User: A lone arginine sits among the strand residues of this site on ApaG, a Co2+/Mg2+ efflux protein from Flavobacteriales. How does an antibody Fv meet it?

Target: MVTRITSGIKISVETQYKGRFVSSDGPLWVFHYHVTITNQGDRAVKLLRRQWNIWDSGAAPTEVEGDGVIGLQPEMSPGESHSYQSGCHLRSGIGYMRGAYRMRDLVTGNFFEVAIPLFQLIAPQRMN

Starting Fv: VH: QVQLQQPGSELVRPGASVKLSCKASGYSLFELSVHWVKQRPGQGLEWIGNIILVLDETNYNEKFKRKATLTVDTSSNTAYMELSSLTSEDSAVYFCTVTELYYWGQGTSVTVSS VL: DVVMTQTPLSLPVSLGDQASISCRSSQSLVKKNEKAKLHWYLQKPGQSPKLLIYKVSYRQSGVPDRFSGSGSGTDFTLKISRVEAEDLGVYFCSQSQKKPYTFGGGTKLEIK

A model of the two together, with the target as the first chain:
């Protein structure tokens, strides 16, 4: 598990390797990741956008950007958490992800960014 | 915001199968949990199941496990539910909805009639 | 399965009245550090359910502030402070915390 705090917003990420699967376009290495976002500040916030950078030793790097997470723009009062699960399909057993969330302070109206800590996506066989 | 588009109606014969579509825009269905819900008058709303491609996960309500098959085509950003061995009990409105049932399609009215 | 029980089944009102709808779950929906995944919808004839309140008390975008949600554990309430004609229809609660996801039986808000 990796963790980073930005402006009182704690981001924790856990990963799980799910296996290598055969698709019509060749093998895919499937990883799940679970994100927990905790508002440790004293003002309500709203997650607006996500930005991911994905490095894959078997493919060109990719960038994903868009509104919300898994179709949601969650609000979090002080002390509340929001968690979600998603996944990443790599063309190799080795990669990593990192990124940021764009947040809004619901009291001041200001925007700020929250870093997503880099986390590795490594299949157990590749850790030897 | 995600938008979901479903055909308005389907008329099918008993014993046949039907494949219902749910086209999404504004977000990729690769990452979303896509759910299907059945509504019959007087029976309320019933969750059929969901599919999450990025997690390689499909879950069915046990009641529908032998009735429904869920798939997603990422190239067209369209989710599908196939209903098999249709009977009059399958006549209903079927909704697709995403995430945790937050955003809903308009529903497809399926009529099973001889 | 988590059974969701709504009361009343029918709620006749005059325009401008306050309305209150109860939803009870057969199992506790407590979640550490997060609100329960208990949601409220309005469905008008011939339409899909429209999300009003998510996670107990968060108002969906575009929903008037006369709608409010509260509750915890097994007991949840939707309130409408001043009913308007556009609020008439069938209200559902749902839980998305435990599979299979389940819905209340509905409450028809109608003119008396």
């Amino acid at each position: 598990m990796v963790t980073r705090i930005t402006s009182g917003i704690k981001i924790s990420v856990e990963t799980q390797y799910k296996g290598r699967f055969v698709s019509s376009d060749g093998p895919l290495w499937v990883f799940h990741y679970h994100v927990t976002i905790t508002n440790q500040g004293d003002r309500a916030v709203k997650l607006l956008r996500r930005q991911w950078n994905i490095w894959d030793s078997g493919a060109a790097p990719t960038e994903v950007e868009g509104d919300g997470v898994i179709g949601l723009q969650p609000e979090m009062s002080p002390g509340e958490s929001h968690s979600y699960q998603s996944g990443c399909h790599l063309r190799s057993g080795i990669g990593y992800m990192r990124g940021a969330y764009r947040m809004r302070d619901l009291v001041t109206g200001n925007f700020f960014e929250v870093a997503i800590p880099l986390f590795q996506l490594i299949a157990p066989q590749r850790m030897n | 915001q995600v938008q979901l588009q479903q055909p308005g109606s389907e008329l099918v014969r008993p014993g046949a199968s039907v494949k219902l579509s749910c086209k999404a825009s504004g977000y990729s269905l690769f990452e979303l949990s896509v759910h299907w819900v059945k509504q019959r008058p007087g029976q309320g709303l019933e969750w059929i199941g969901n599919i999450i491609l990025v997690l390689d996960e499909t879950n069915y309500n046990e009641k529908f496990k032998r009735k429904a098959t869920l798939t997603v085509d990422t190239s067209s950003n369209t989710a599908y539910m196939e209903l098999s061995s249709l009977t009059s009990e399958d006549s209903a409105v079927y909704f697709c909805t995403v995430t945790e049932l937050y955003y809903w399609g308009q529903g497809t009215s399926v009529t099973v009639s001889s | 399965d988590v059974v969701m029980t709504q009361t009343p089944l029918s709620l006749p009102v005059s325009l401008g009245d306050q309305a209150s709808i109860s939803c009870r779950s057969s199992q506790s929906l407590v979640k550490k550090n997060e609100k329960a995944k208990l949601h409220w919808y309005l469905q008008k004839p011939g339409q899909s359910p429209k999300l009003l309140i998510y996670k107990v008390s968060y108002r969906q975008s575009g929903v008037p502030d006369r709608f409010s949600g509260s509750g915890s554990g097994t007991d949840f309430t939707l309130k409408i402070s001043r009913v308007e004609a556009e609020d008439l229809g069938v209200y559902f609660c749902s839980q998305s915390q435990k599979k299979p996801y389940t819905f209340g039986g509905g409450t028809k808000l109608e003119i008396k």

Expert: That arginine, Arg50, pairs with HC Glu31 and hydrogen-bonds to HC Tyr27. HC and LC mark the antibody's heavy and light chains, each numbered sequentially; unmarked residues are the target's. All structures and outcomes here are computed, not measured.

User: The first round is LC N33Q, in CDR-L1, where the asparagine bonds backbone to backbone with Ser81. Which way does affinity move?

Expert: Predicted affinity stays about level, so the parent sequence, the best so far, stands. Glutamine keeps that bond and adds another to Ser81, to little apparent effect.

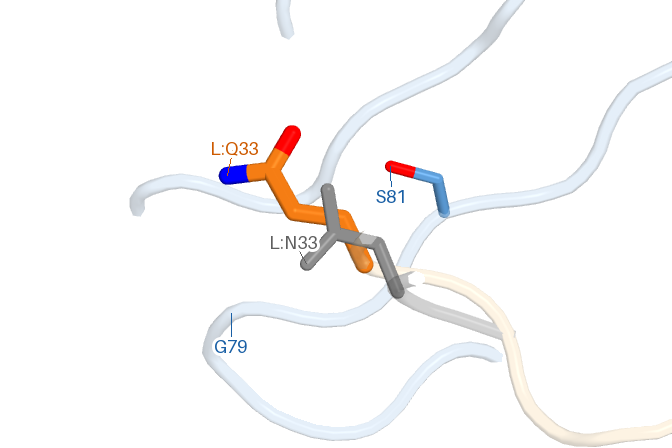
LC N33Q near Gly79 and Ser81, with the old side chain gray, the new one orange and target residues blue. Each close-up shows one of several predicted models, with close polar atoms joined by dashes; the discussion ignores those that don't recur across predictions.

User: In CDR-H2, HC Leu55 rests against His32, Gln85 and Ser86, its backbone bonded to His32. Is HC L55K likely to strengthen binding?

Expert: No, it is predicted to weaken it. Lysine touches His32 and hydrogen-bonds to Gln85, but loses the backbone bond and the Ser86 contact. This patch probably prefers an uncharged side chain.

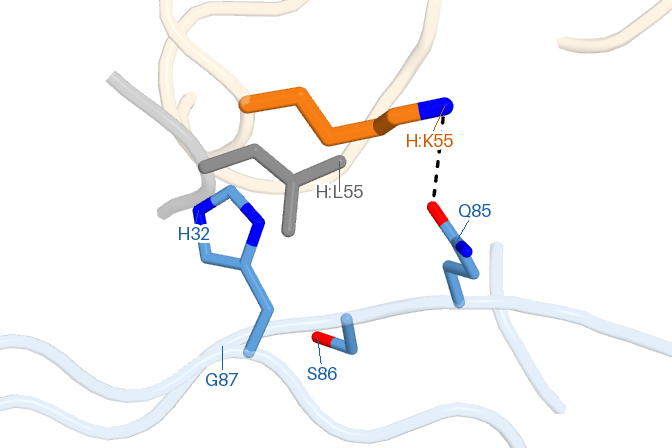
HC L55K with His32, Gln85, Ser86 and Gly87.

User: LC Glu34 lies along Ser81 and His82, hydrogen-bonding to His82 and Ser83. In CDR-L2, LC Lys55 grazes His82, while LC Tyr58 touches Glu75 and bonds to Glu80. What happens with LC E34Y/K55Q/Y58D?

Expert: Predicted binding falls sharply, and no reliable pose emerges. Aspartate near two target glutamates may be repelled, though the swaps cannot be separated.

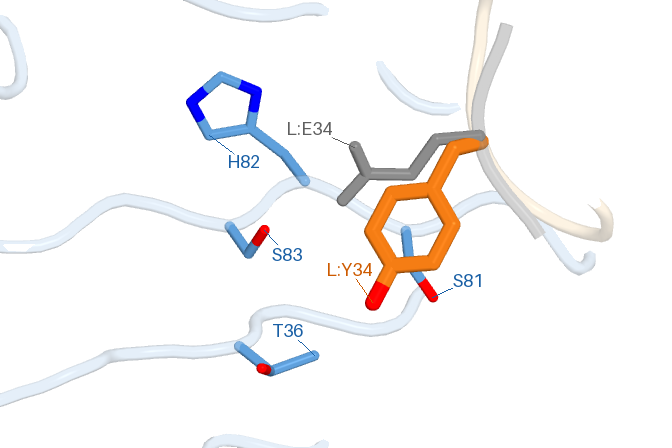
LC E34Y with Ser81, His82 and Ser83.

User: HC Tyr102, in CDR-H3, leans on Leu72. True or false: with HC Y102A and LC E34Q, which alters the Ser83 partner, the Fv binds less well?

Expert: True, in the prediction. Alanine loses Leu72, glutamine keeps only Ser81, and bonds to the Ile70 backbone vanish. New contacts, from HC Glu100 to Leu72 and LC Lys55 to Glu80, apparently fail to compensate.

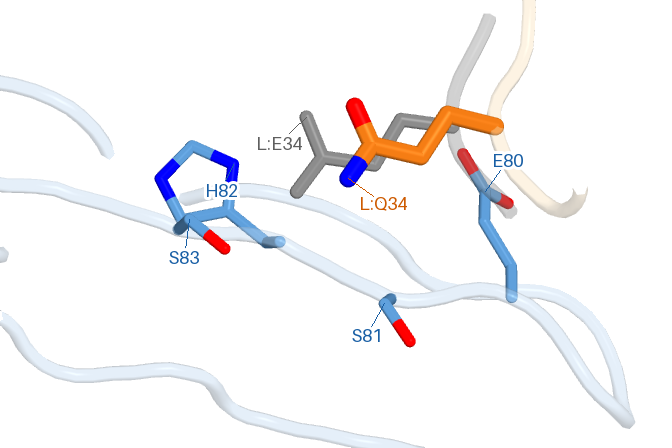
LC E34Q with Glu80, Ser81, His82 and Ser83.

User: HC Asp56 only brushes Val30 and His89, next to HC Leu55 on the His32 patch. Does HC L55D/D56G weaken or strengthen the association?

Expert: It weakens it greatly in the model, leaving the placement uncertain. A short, charged side chain may cover the patch poorly, and glycine may loosen the loop.

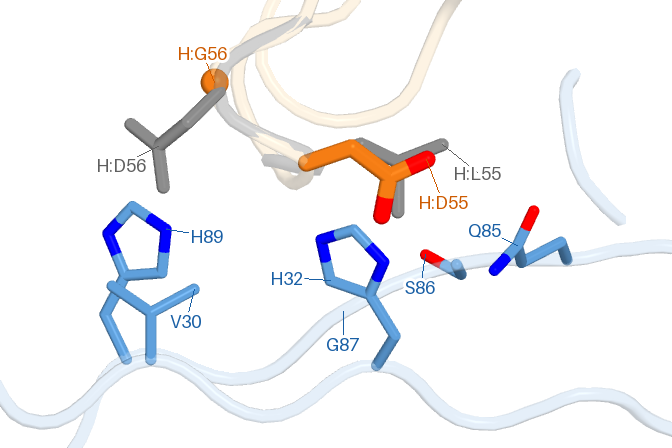
HC L55D/D56G laid onto the parent's pose, near Val30, His32, Gln85 and His89.

User: Characterise HC L55K/D56G with LC E34G, which replaces those same CDR-H2 residues and the glutamate bonded to Ser83.

Expert: Severely impaired predicted binding, with no dependable pose. The lysine is already unfavorable alone, and the glycines plausibly add to the cost by removing side chains and rigidity.

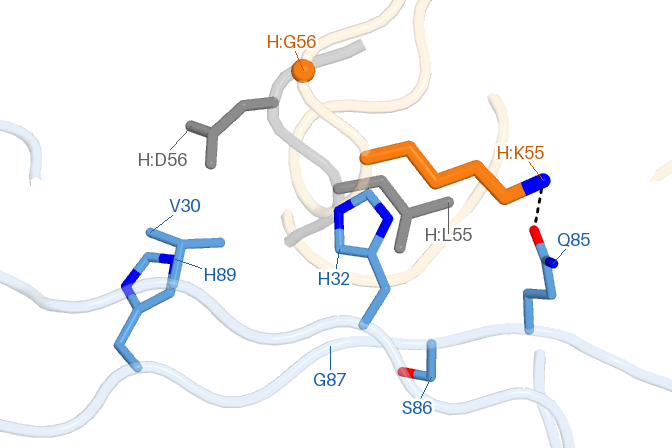
HC L55K/D56G with Val30, His32, Gln85 and His89.

User: Which way does affinity go with LC N33G, at the backbone link to Ser81?

Expert: Essentially nowhere, as computed. Glycine retains the link, though LC Glu34 loses its bond to His82. Since glutamine is tolerated too, the main chain seems to be what counts here.

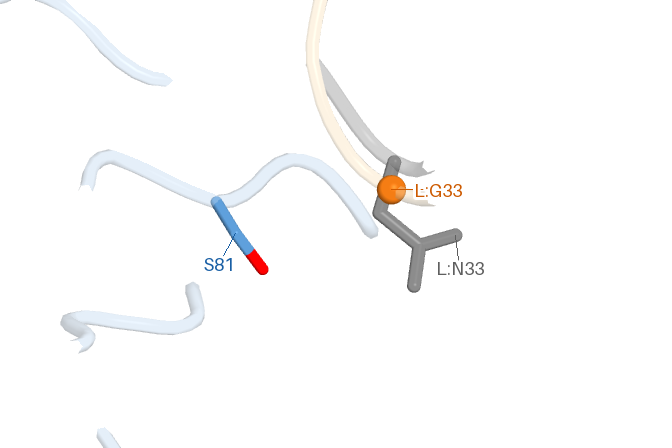
LC N33G beside Ser81.

User: HC L55A/Y102I with LC Y58N changes the residues lying on His32, Leu72 and Glu75. Is stronger binding likely?

Expert: No, much weaker binding is predicted, without a trustworthy pose. Each side chain shrinks, so lost packing is a reasonable guess, with no one swap singled out.

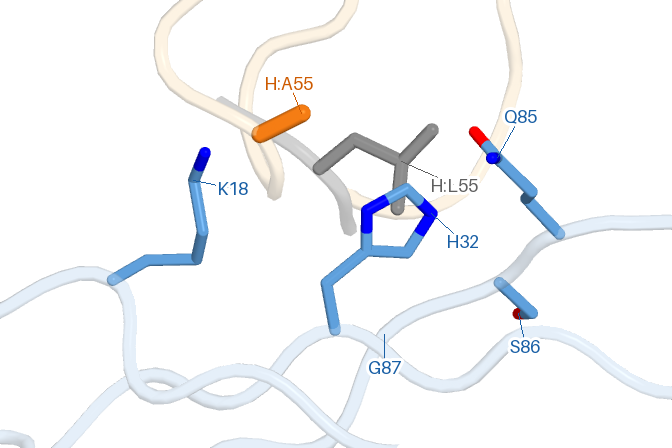
HC L55A with His32, Gln85, Ser86 and Gly87.

User: HC Leu32, in CDR-H1, touches Ile70. Suppose HC L32H/D56G joins LC E34Y, also changing the residues beside Val30 and Ser83. What happens?

Expert: Predicted binding holds roughly steady, and the parent sequence stays. Histidine still meets Ile70, glycine makes no lasting contact, and tyrosine covers Ser81 to Ser83, bonding to the last. HC Tyr27 loses Arg50 and Ile70, while LC Lys55 gains Glu75 and Glu80. The earlier declines involving HC D56G or LC E34Y may therefore owe more to their companions.

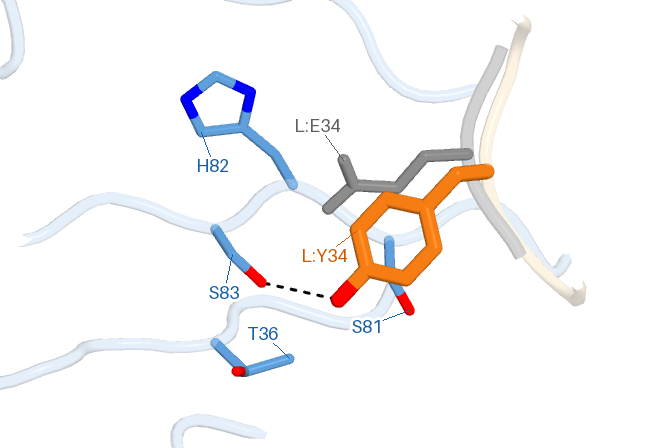
LC E34Y with Thr36, Ser81, His82 and Ser83.

User: True or false: with HC L55M, replacing the leucine against His32, Gln85 and Ser86, the Fv binds less well?

Expert: False; it is predicted to bind better and becomes the parent sequence. Methionine keeps the same contacts, and HC Glu57 now reaches His32, although HC Tyr27 releases Ile70. A flexible, nonpolar chain may fit more closely than leucine without lysine's charge, but the contacts alone do not explain the gain.

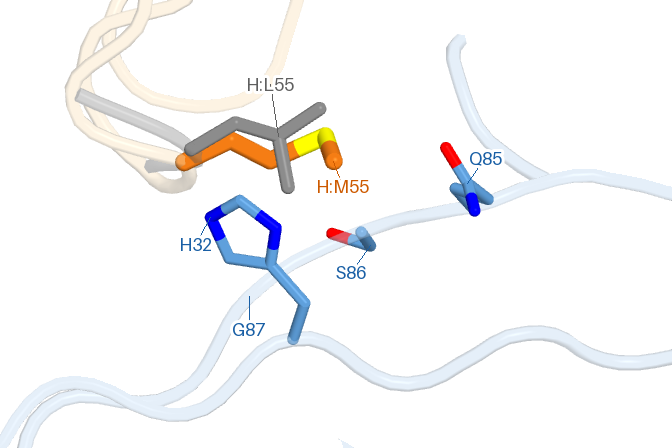
HC L55M with His32, Gln85, Ser86 and Gly87.

User: HC Thr99 bonds to the Ile70 backbone and touches Leu72, LC Glu34 holds Ser83, and LC Tyr58 rests on Glu75. Does HC T99F with LC E34N/Y58A weaken or strengthen the association?

Expert: It weakens it drastically in the prediction, and no clear pose forms. Phenylalanine lacks threonine's hydroxyl and may crowd the loop, but the shortened LC side chains could matter as much.

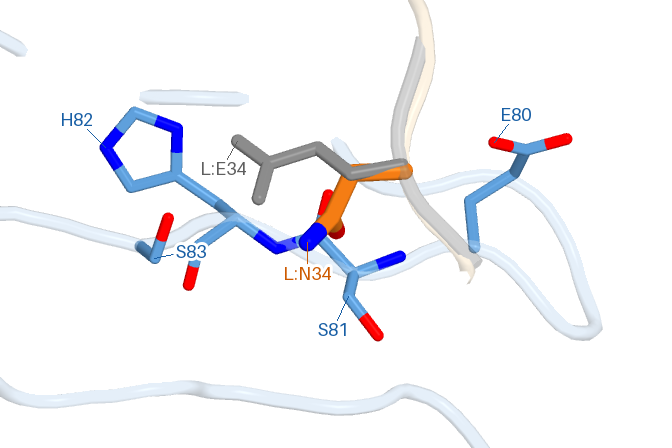
LC E34N laid onto the parent's pose, near Glu80, Ser81, His82 and Ser83.

User: HC Phe30 sits against His89, HC Glu31 pairs with Arg50, and HC Asp56 now touches Val30 and bonds to His89. Characterise HC F30M/E31P/D56Q.

Expert: Impaired binding, as modelled. Methionine only skims His89, and proline grazes Ile70 with no salt bridge to Arg50. Glutamine settles against Phe21 and Val30, which probably cannot offset the CDR-H1 losses.

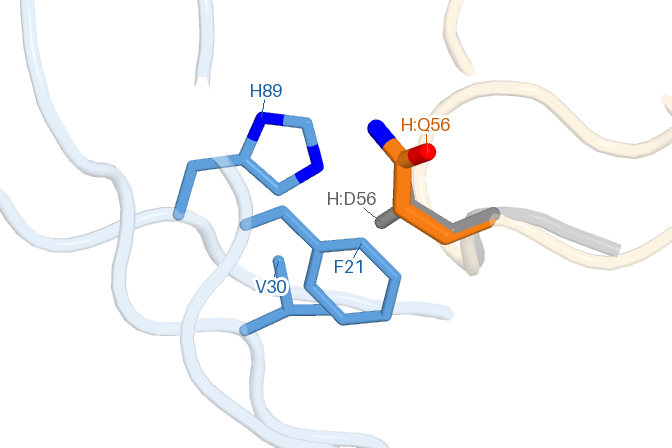
HC D56Q with Phe21, Val30 and His89.

User: Where does affinity move with HC F30N alone, replacing the ring against His89?

Expert: Steeply downward, by prediction. Asparagine makes no stable contact, HC Glu57 leaves His32, and HC Thr99 slips off Leu72. The ring seems to brace the wider interface.

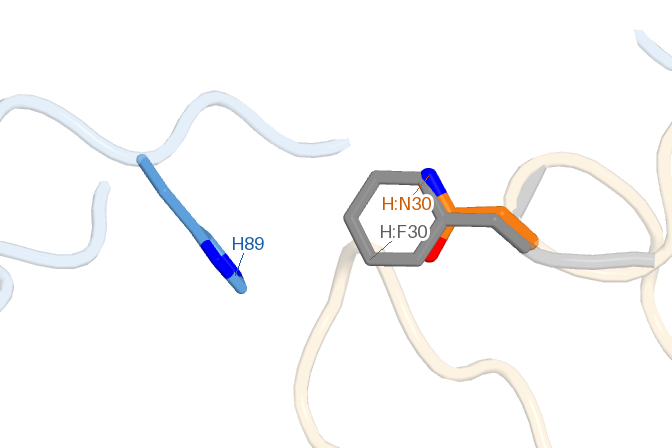
HC F30N beside His89.

User: HC Val54 touches Gly87, with its backbone bonded to His89, and HC Asp56 meets Val30 and His89. Is HC V54R/D56L likely to strengthen binding?

Expert: Yes, the prediction improves, making this the parent sequence. Arginine keeps valine's contacts and bonds to the Gly87 backbone, while leucine lies against Phe21 and Val30, a greasy pair that should suit it better than aspartate. HC Leu53 and HC Tyr27 also gain bonds, to His89 and Asp67 respectively. Neither swap can take sole credit.

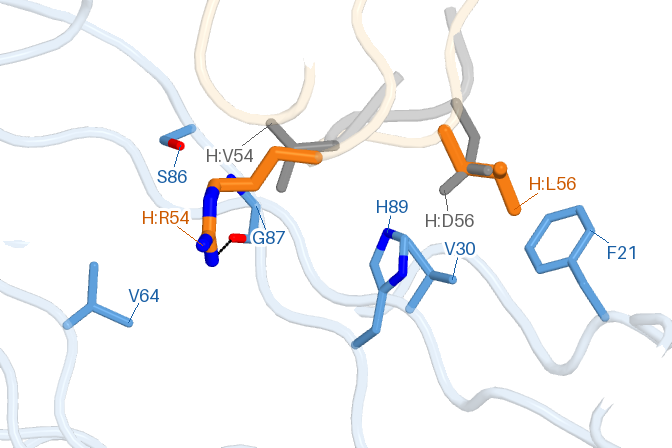
HC V54R/D56L with Phe21, Val30, Gly87 and His89.

User: HC Ser33 and LC Lys37 make no steady contact, and LC Tyr58 bonds to Glu80. What happens with HC S33T and LC K37D/Y58K?

Expert: Predicted binding increases, and these swaps are kept. Threonine just grazes Ile70 and aspartate stays clear of the target. Lysine forms a salt bridge with Glu80 and bonds to the Glu75 backbone, so matching that acidic patch is the likeliest reason, though it is not tested alone.

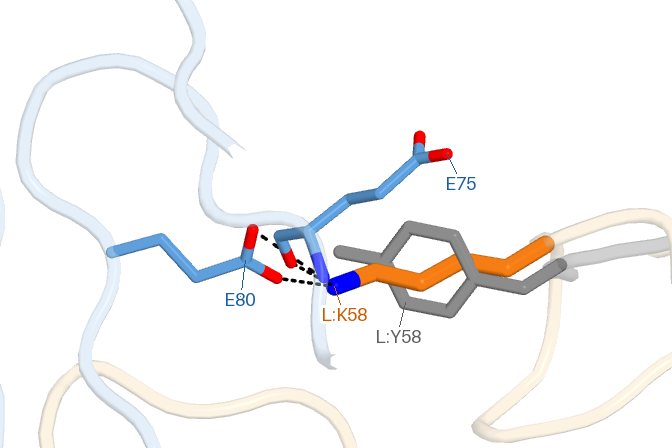
LC Y58K with Glu75 and Glu80.

User: Which design comes out best overall?

Expert: The one carrying HC S33T/V54R/L55M/D56L and LC K37D/Y58K. It is predicted to bind far better than the start, with a confidently modelled interface.

Final Fv: VH: QVQLQQPGSELVRPGASVKLSCKASGYSLFELTVHWVKQRPGQGLEWIGNIILRMLETNYNEKFKRKATLTVDTSSNTAYMELSSLTSEDSAVYFCTVTELYYWGQGTSVTVSS VL: DVVMTQTPLSLPVSLGDQASISCRSSQSLVKKNEKADLHWYLQKPGQSPKLLIYKVSKRQSGVPDRFSGSGSGTDFTLKISRVEAEDLGVYFCSQSQKKPYTFGGGTKLEIK

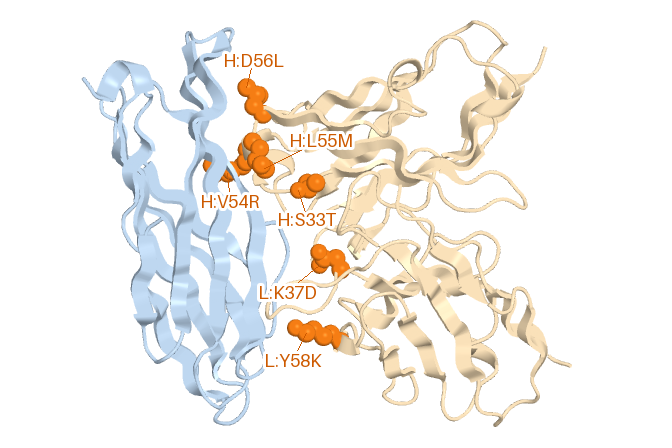
The final complex, with the target pale blue, the binder pale orange and the changed side chains as orange spheres.

User: What does this target want from a binder?

Expert: The predictions most directly favor an aromatic ring at HC 30 against His89 and methionine at HC 55 across His32, Gln85 and Ser86. Grouped swaps support arginine at HC 54 by Gly87, leucine at HC 56 on Phe21 and Val30, and lysine at LC 58 facing Glu80.

The best design also retains HC Glu31 and HC Tyr27 at Arg50, and HC Leu32, HC Thr99 and HC Tyr102 on the Ile70 to Leu72 loop. LC 33 seems to need only its backbone, while LC 34 appears to suit a side chain that reaches Ser83, such as glutamate or tyrosine.

The predictions disfavor a small polar residue at HC 30 and charge at HC 55. Less certainly, they argue against acid at LC 58, losing the Arg50 salt bridge, or shrinking several contact residues at once.